A phenylalanine sits on one strand of a tRNA-binding protein from a Nitrososphaerota archaeon, just ahead of a loop carrying two acidic residues. That protein is our target, and the binder is a 115-residue nanobody that meets it mostly through its CDR3 loop. Every structure and binding outcome here is computed, with nothing measured in a lab.

The target: MSLSFAEFAKVEMRVGKIVEIDDIPQARNPMYKLKIDLGPLGVKQCVGGVKSHYTRTQLLGRQVVVVVNLQPKSVAGVTSECMMLAAFDEKDIALLTPDREMPLGTKVA

The starting nanobody: QLQLVESGGGLVQAGGSMRLSCAASRNIGTYVVGWHRQAPGKQRELVAKILLDRTYYADSVKGRFTISRDNTKNTVYLQMNSLKVEDTAVYYCAAYDEMFFVYYWGQGTQVTVSS

Predicted starting complex, target first:
Amino acid sequence: MSLSFAEFAKVEMRVGKIVEIDDIPQARNPMYKLKIDLGPLGVKQCVGGVKSHYTRTQLLGRQVVVVVNLQPKSVAGVTSECMMLAAFDEKDIALLTPDREMPLGTKVA
Amino acid sequence: QLQLVESGGGLVQAGGSMRLSCAASRNIGTYVVGWHRQAPGKQRELVAKILLDRTYYADSVKGRFTISRDNTKNTVYLQMNSLKVEDTAVYYCAAYDEMFFVYYWGQGTQVTVSS
């Protein structure tokens, strides 16, 4: 099944930076509440289950690729407004990042 | 938080059939849902998974097991046919939320295949 470009173009992806990291004490799964600075688009809150794979030091200040136009979704009582992109399998997860620093809010395609 | 409850396990003779059910506490249509099993003294292994209309089966169960889902009942099934003694294990339902990169696990149901 193929996807039209018009369908793909509906997904808005941007470069952001992780600027805050908090635990979610009530969560049964190892995830963080993250604030993602998207430059001109402002700051959005994301939830990500990367706690078992990344330390806070590895995450803070890291540029990430983020889908910014998903409907918000609640998990463990926390509202998530965006989604970080990652490559993953059953054992590991690797967050996508630009191969060099880019301005925050830069479009990704 | 998403809860998963497995049912349908028990004792069955080799060559027999059994159907496992995994009931979810809410809609799981966007999750990758699968069955894993853990035999005594072995590591937990993926048996089958389903995402949308795509399925995957471990080589050891291909042609014998079928995974399916009923989103109106928030339930995923594992039909197990031509069962072998080596299929004896605790079977776990798992759902993976790709938006958040988190797994949710059931408590497991025992399947015992007697010769």

Numbering runs sequentially along each chain, with no antibody scheme. Each variant makes swaps in the working design, the best binder so far, and is compared with it.

The first variant is M99->W + F101->H, both in CDR3. M99 rests against target K73 and M83, while F101 touches target G49, M84, A86 and I93. The pair pushes predicted binding downward. No reliable pose emerges, so either the extra bulk at 99 or a polar ring in a greasy patch could be responsible.

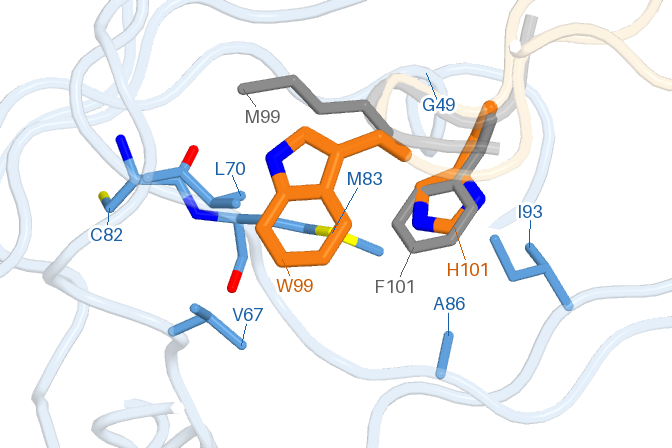
M99->W + F101->H laid onto the earlier pose, with old side chains gray, new ones orange, and target residues, including M83, A86 and I93, blue. The close-ups each come from a single predicted structure, whose polar contacts are dashed; the text counts only contacts that most of the models share.

Next is D97->Q + E98->Y. D97 forms a salt bridge with target K73, and E98 leans on that phenylalanine, target F88. This variant loses predicted affinity, and its placement is uncertain. Glutamine cannot keep the charge pairing, a plausible cost, though the tyrosine may contribute too.

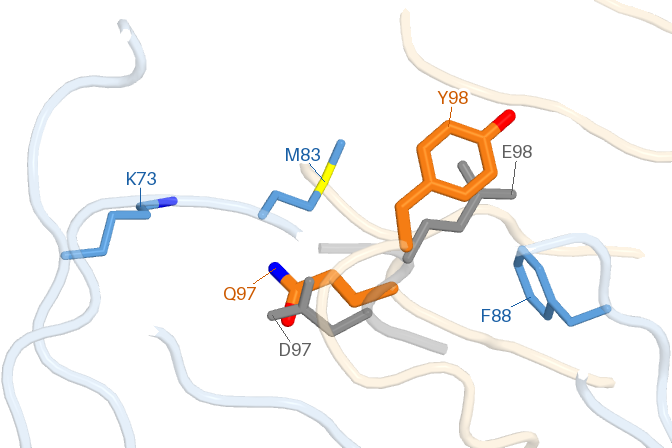
D97->Q + E98->Y beside target K73, M83 and F88.

D97->N changes only the partner of target K73, keeping its shape while removing its charge. With this swap, the binder is predicted to hold the target far less tightly. There is no dependable pose to inspect, but the result suggests that the starting design relies on that negative charge.

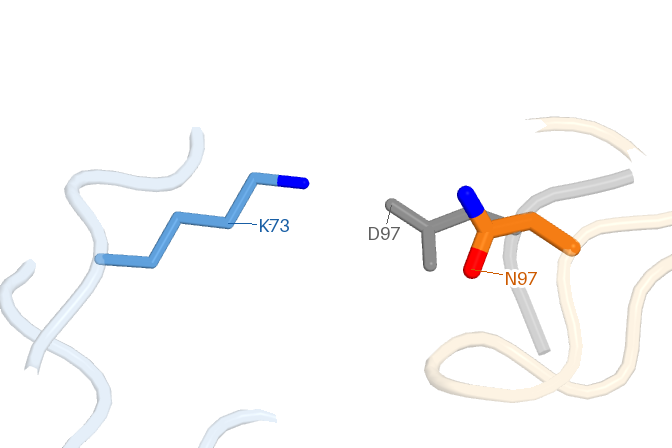
D97->N beside target K73.

F100->S + V102->T puts hydroxyls at two nonpolar positions. F100 touches target V47, K73, V75 and S80, and its backbone hydrogen-bonds to that of target G49. V102 meets target N29 and M31. The prediction classes this mutant as roughly affinity-neutral, so the working design stays.

S100 keeps V47 and the backbone bond, and T102 keeps both neighbors. Binder M99 picks up target S80 and C82, while binder K49 loses its salt bridge to target E90. A ring at 100 seems dispensable.

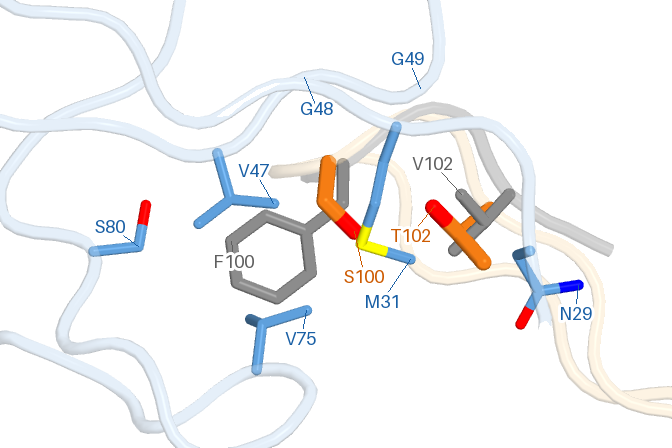
F100->S + V102->T among target N29, M31, V47, G49 and V75.

F101->L replaces the ring lying against target G49, M84, A86 and I93 with a smaller, branched side chain. The swap improves predicted affinity and enters the working design.

Leucine itself touches only M84 and A86, but contacts appear elsewhere: binder V32 with target F88, binder H36 with target E90, and binder Y96 with target I93. Perhaps the smaller residue lets the nanobody settle differently. The bridge from binder D97 to target K73 disappears, so it is not essential in every setting.

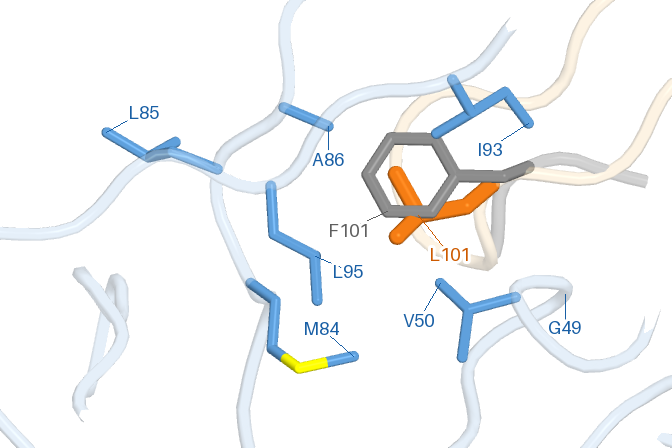
F101->L among target G49, M84, A86 and I93.

F100->D + L101->P alters the residue covering target V47, K73, V75 and S80 along with its neighbor on target M84 and A86. Basically, this sends modelled binding sharply downward, leaving no trustworthy pose. A charge is costly to bury, and proline could distort the backbone beside the hydrogen bond to target G49, but the two effects cannot be separated.

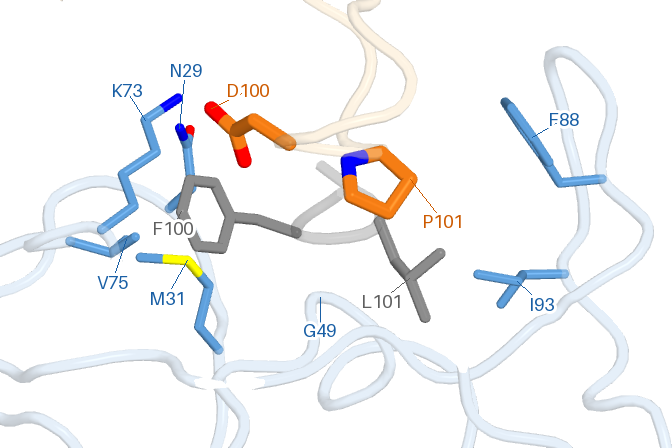
F100->D + L101->P near target G49, K73, V75 and I93.

In L101->W + Y103->N, the outgoing leucine touches target M84 and A86, and the outgoing tyrosine hydrogen-bonds to the backbone of target D89. The variant keeps about the same predicted affinity and is not carried forward.

Tryptophan spreads widely, reaching target V50, F88, I93 and L95 among others, while N103 only grazes target N29. The contacts recently gained by binder V32, H36 and Y96 vanish, so gains and losses may cancel.

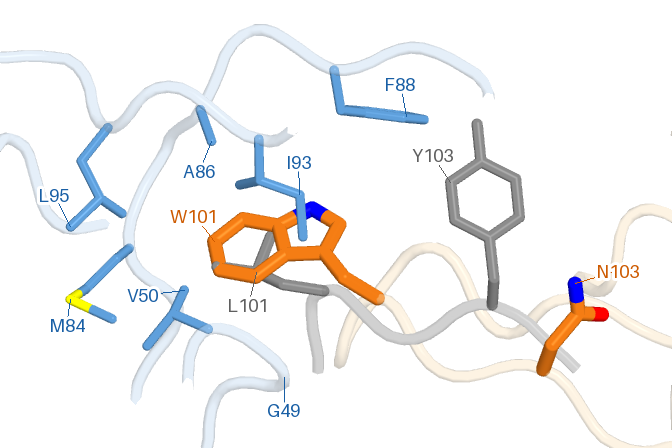
L101->W + Y103->N with target V50, M84, A86, F88, I93 and L95.

Y96->F + Y103->R replaces two tyrosines, the first lying on target F88 and I93, the second bonded to the target's D89 backbone. With these swaps, the binder is expected to bind more tightly, and both join the working design.

F96 keeps the same partners without a hydroxyl. R103 preserves the backbone bond and also lies against target E90, although binder L101 slips off target M84. A nonpolar ring suits the greasy surface and a positive charge suits the acidic loop, so either could explain the gain.

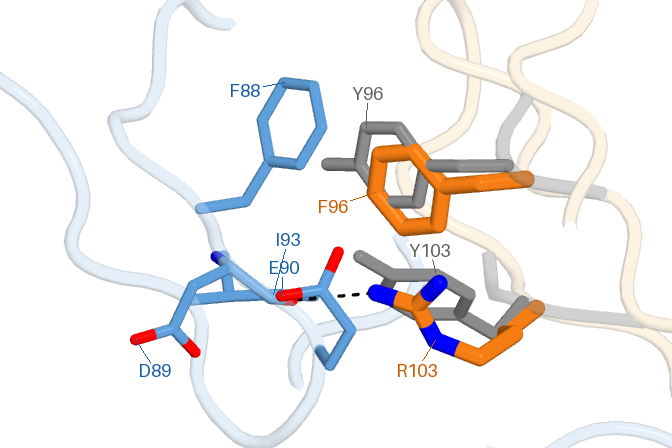
Y96->F + Y103->R beside target F88, D89, E90 and I93.

F96->D + R103->K revisits both positions, the ring on target F88 and I93 and the arginine at target D89 and E90. This mutant comes out as strongly affinity-reducing in the prediction.

D96 finds no lasting partner. K103 makes a salt bridge with target E90 and a backbone hydrogen bond to target N29, but binder H36, L46 and K49 all lose hold of E90. The new bonds apparently cannot make up for those losses and the missing ring.

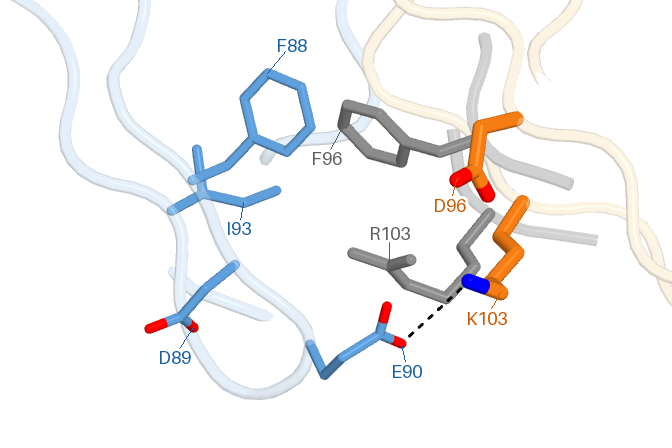
F96->D + R103->K beside target F88, D89, E90 and I93.

L101->H brings a polar ring to where leucine now touches target A86 and I93. It weakens computed affinity. Histidine retains only A86, and a new backbone hydrogen bond between binder R103 and target N29 does not rescue it. This patch probably prefers a hydrophobic occupant.

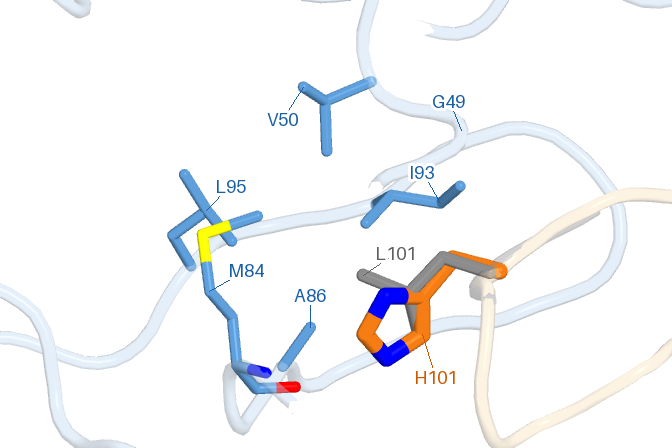
L101->H among target V50, M84, A86 and I93.

Y104->P changes a CDR3 residue resting on target N29. It drives predicted binding steeply downward. Proline hardly reaches N29, and nearby contacts shift: binder F100 leaves target K73, and binder L101 trades target I93 for M84. Beyond removing a ring, proline may be bending the loop out of shape.

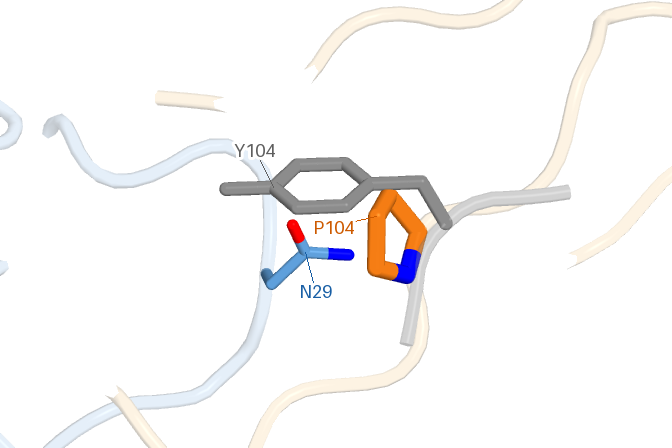
Y104->P beside target N29.

F96->D + V102->L puts an acid in place of the ring on target F88 and I93, and enlarges the residue on target N29 and M31. The variant loses a great deal of predicted affinity and cannot be placed with confidence. Lost hydrophobic packing is a likely cause, possibly compounded by crowding at 102.

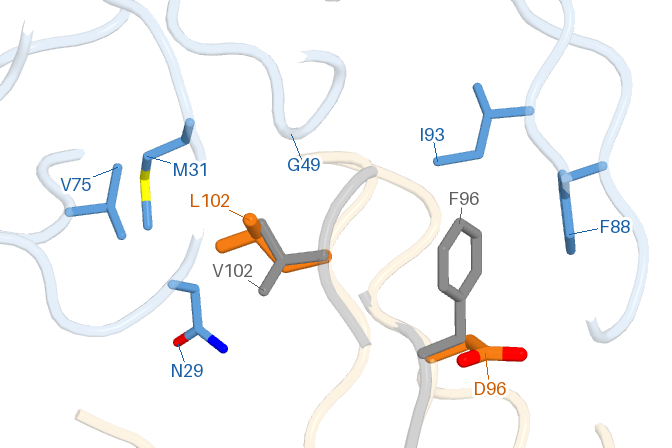
F96->D + V102->L laid onto the earlier pose, near target N29, M31, F88 and I93.

F96->D alone isolates the position facing target F88 and I93. With it, the modelled binder appears to bind less tightly, though the drop is milder than in either pairing.

Aspartate again makes no stable contact. Binder H36 and K49 release target E90, and binder R103 releases target D89, even as binder D97 regains target K73. The ring may help position the nanobody against the acidic loop.

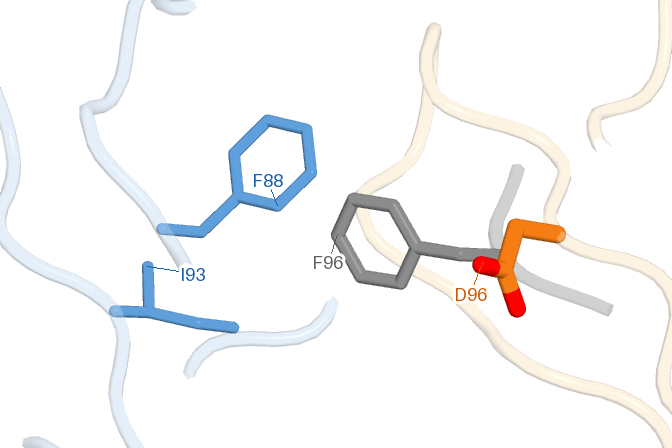
F96->D beside target F88 and I93.

E98->R + F100->I reverses a charge next to target F88 and trims the side chain on target V47, K73, V75 and S80. The prediction classes this mutant as affinity-enhancing, and it becomes the working design.

R98 still lies on F88, and I100 keeps V47, V75 and the backbone bond to target G49. Target K73 now has a salt bridge with binder D97 and a hydrogen bond with binder Y31, while binder Q1 reaches target A76. Isoleucine may leave the lysine room for polar partners, and arginine often sits well on aromatic rings, but neither swap is tested alone.

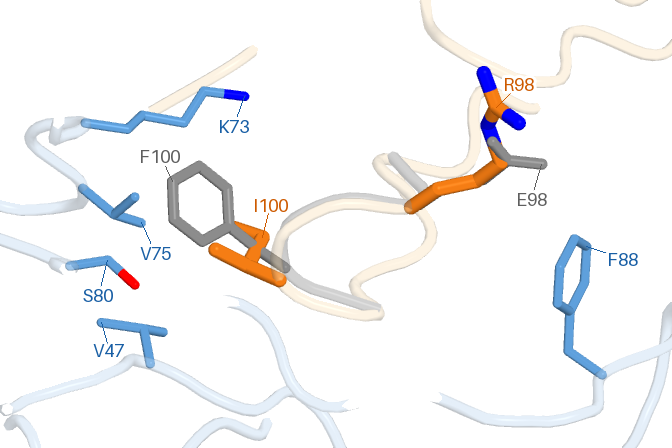
E98->R + F100->I with target V47, K73, V75, S80 and F88.

V32->A + F96->T shrinks two residues touching target F88: a CDR1 valine, and the ring that also meets target I93. The pair greatly weakens predicted affinity. A32 loses steady contact, T96 only brushes F88, and binder Y31 lets go of target K73. Binder L101 now reaches F88, but seemingly cannot replace the lost cover.

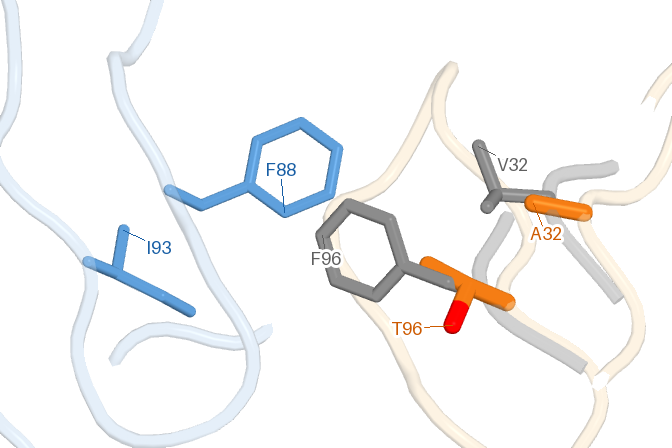
V32->A + F96->T beside target F88 and I93.

L101->V takes one carbon from the side chain on target A86 and I93. This pushes predicted binding downward. Valine keeps I93 but misses A86, suggesting that a hydrophobic residue here also needs enough reach.

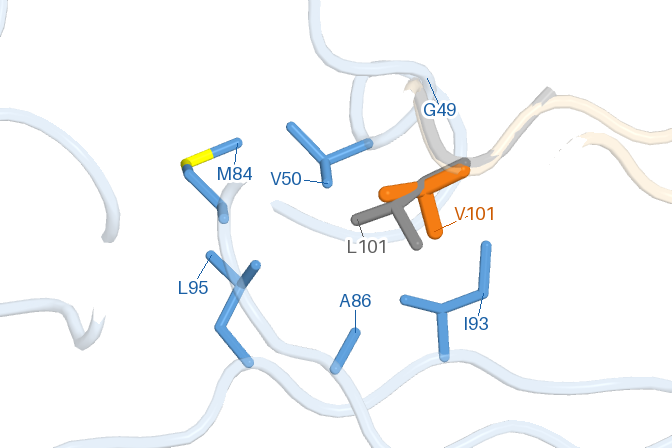
L101->V among target V50, M84, A86 and I93.

The best design overall carries Y96->F + E98->R + F100->I + L101 in place of the original F101, together with Y103->R. It is predicted to bind far better than the start, with a confidently modelled interface.

Its sequence: QLQLVESGGGLVQAGGSMRLSCAASRNIGTYVVGWHRQAPGKQRELVAKILLDRTYYADSVKGRFTISRDNTKNTVYLQMNSLKVEDTAVYYCAAFDRMILVRYWGQGTQVTVSS

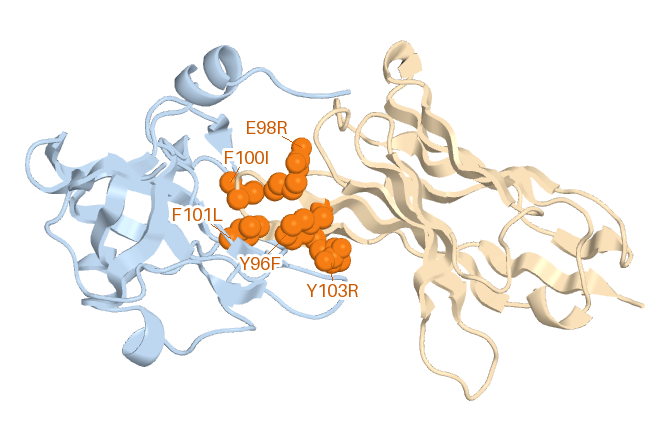
The whole final complex, with the target pale blue, the binder pale orange, and side chains that differ from the start as orange spheres.

So what does this target want? The predictions favor good cover for target F88 and I93, with an aromatic ring at binder position 96 and binder V32 and R98 also against F88. At binder 101 they favor leucine over phenylalanine, histidine or valine. Binder 100 can do without a ring, and isoleucine serves well while the backbone pairs with target G49.

Around that core, the favored design matches charges: binder D97, helped by Y31, meets target K73, while binder K49 and R103 face the target's D89 and E90. The predictions argue against an acid at binder 96, against shrinking 32 and 96 together, and, at least in the starting design, against neutralizing 97. Proline also looks risky in this stretch of CDR3, both alone at 104 and at 101 beside an aspartate at 100.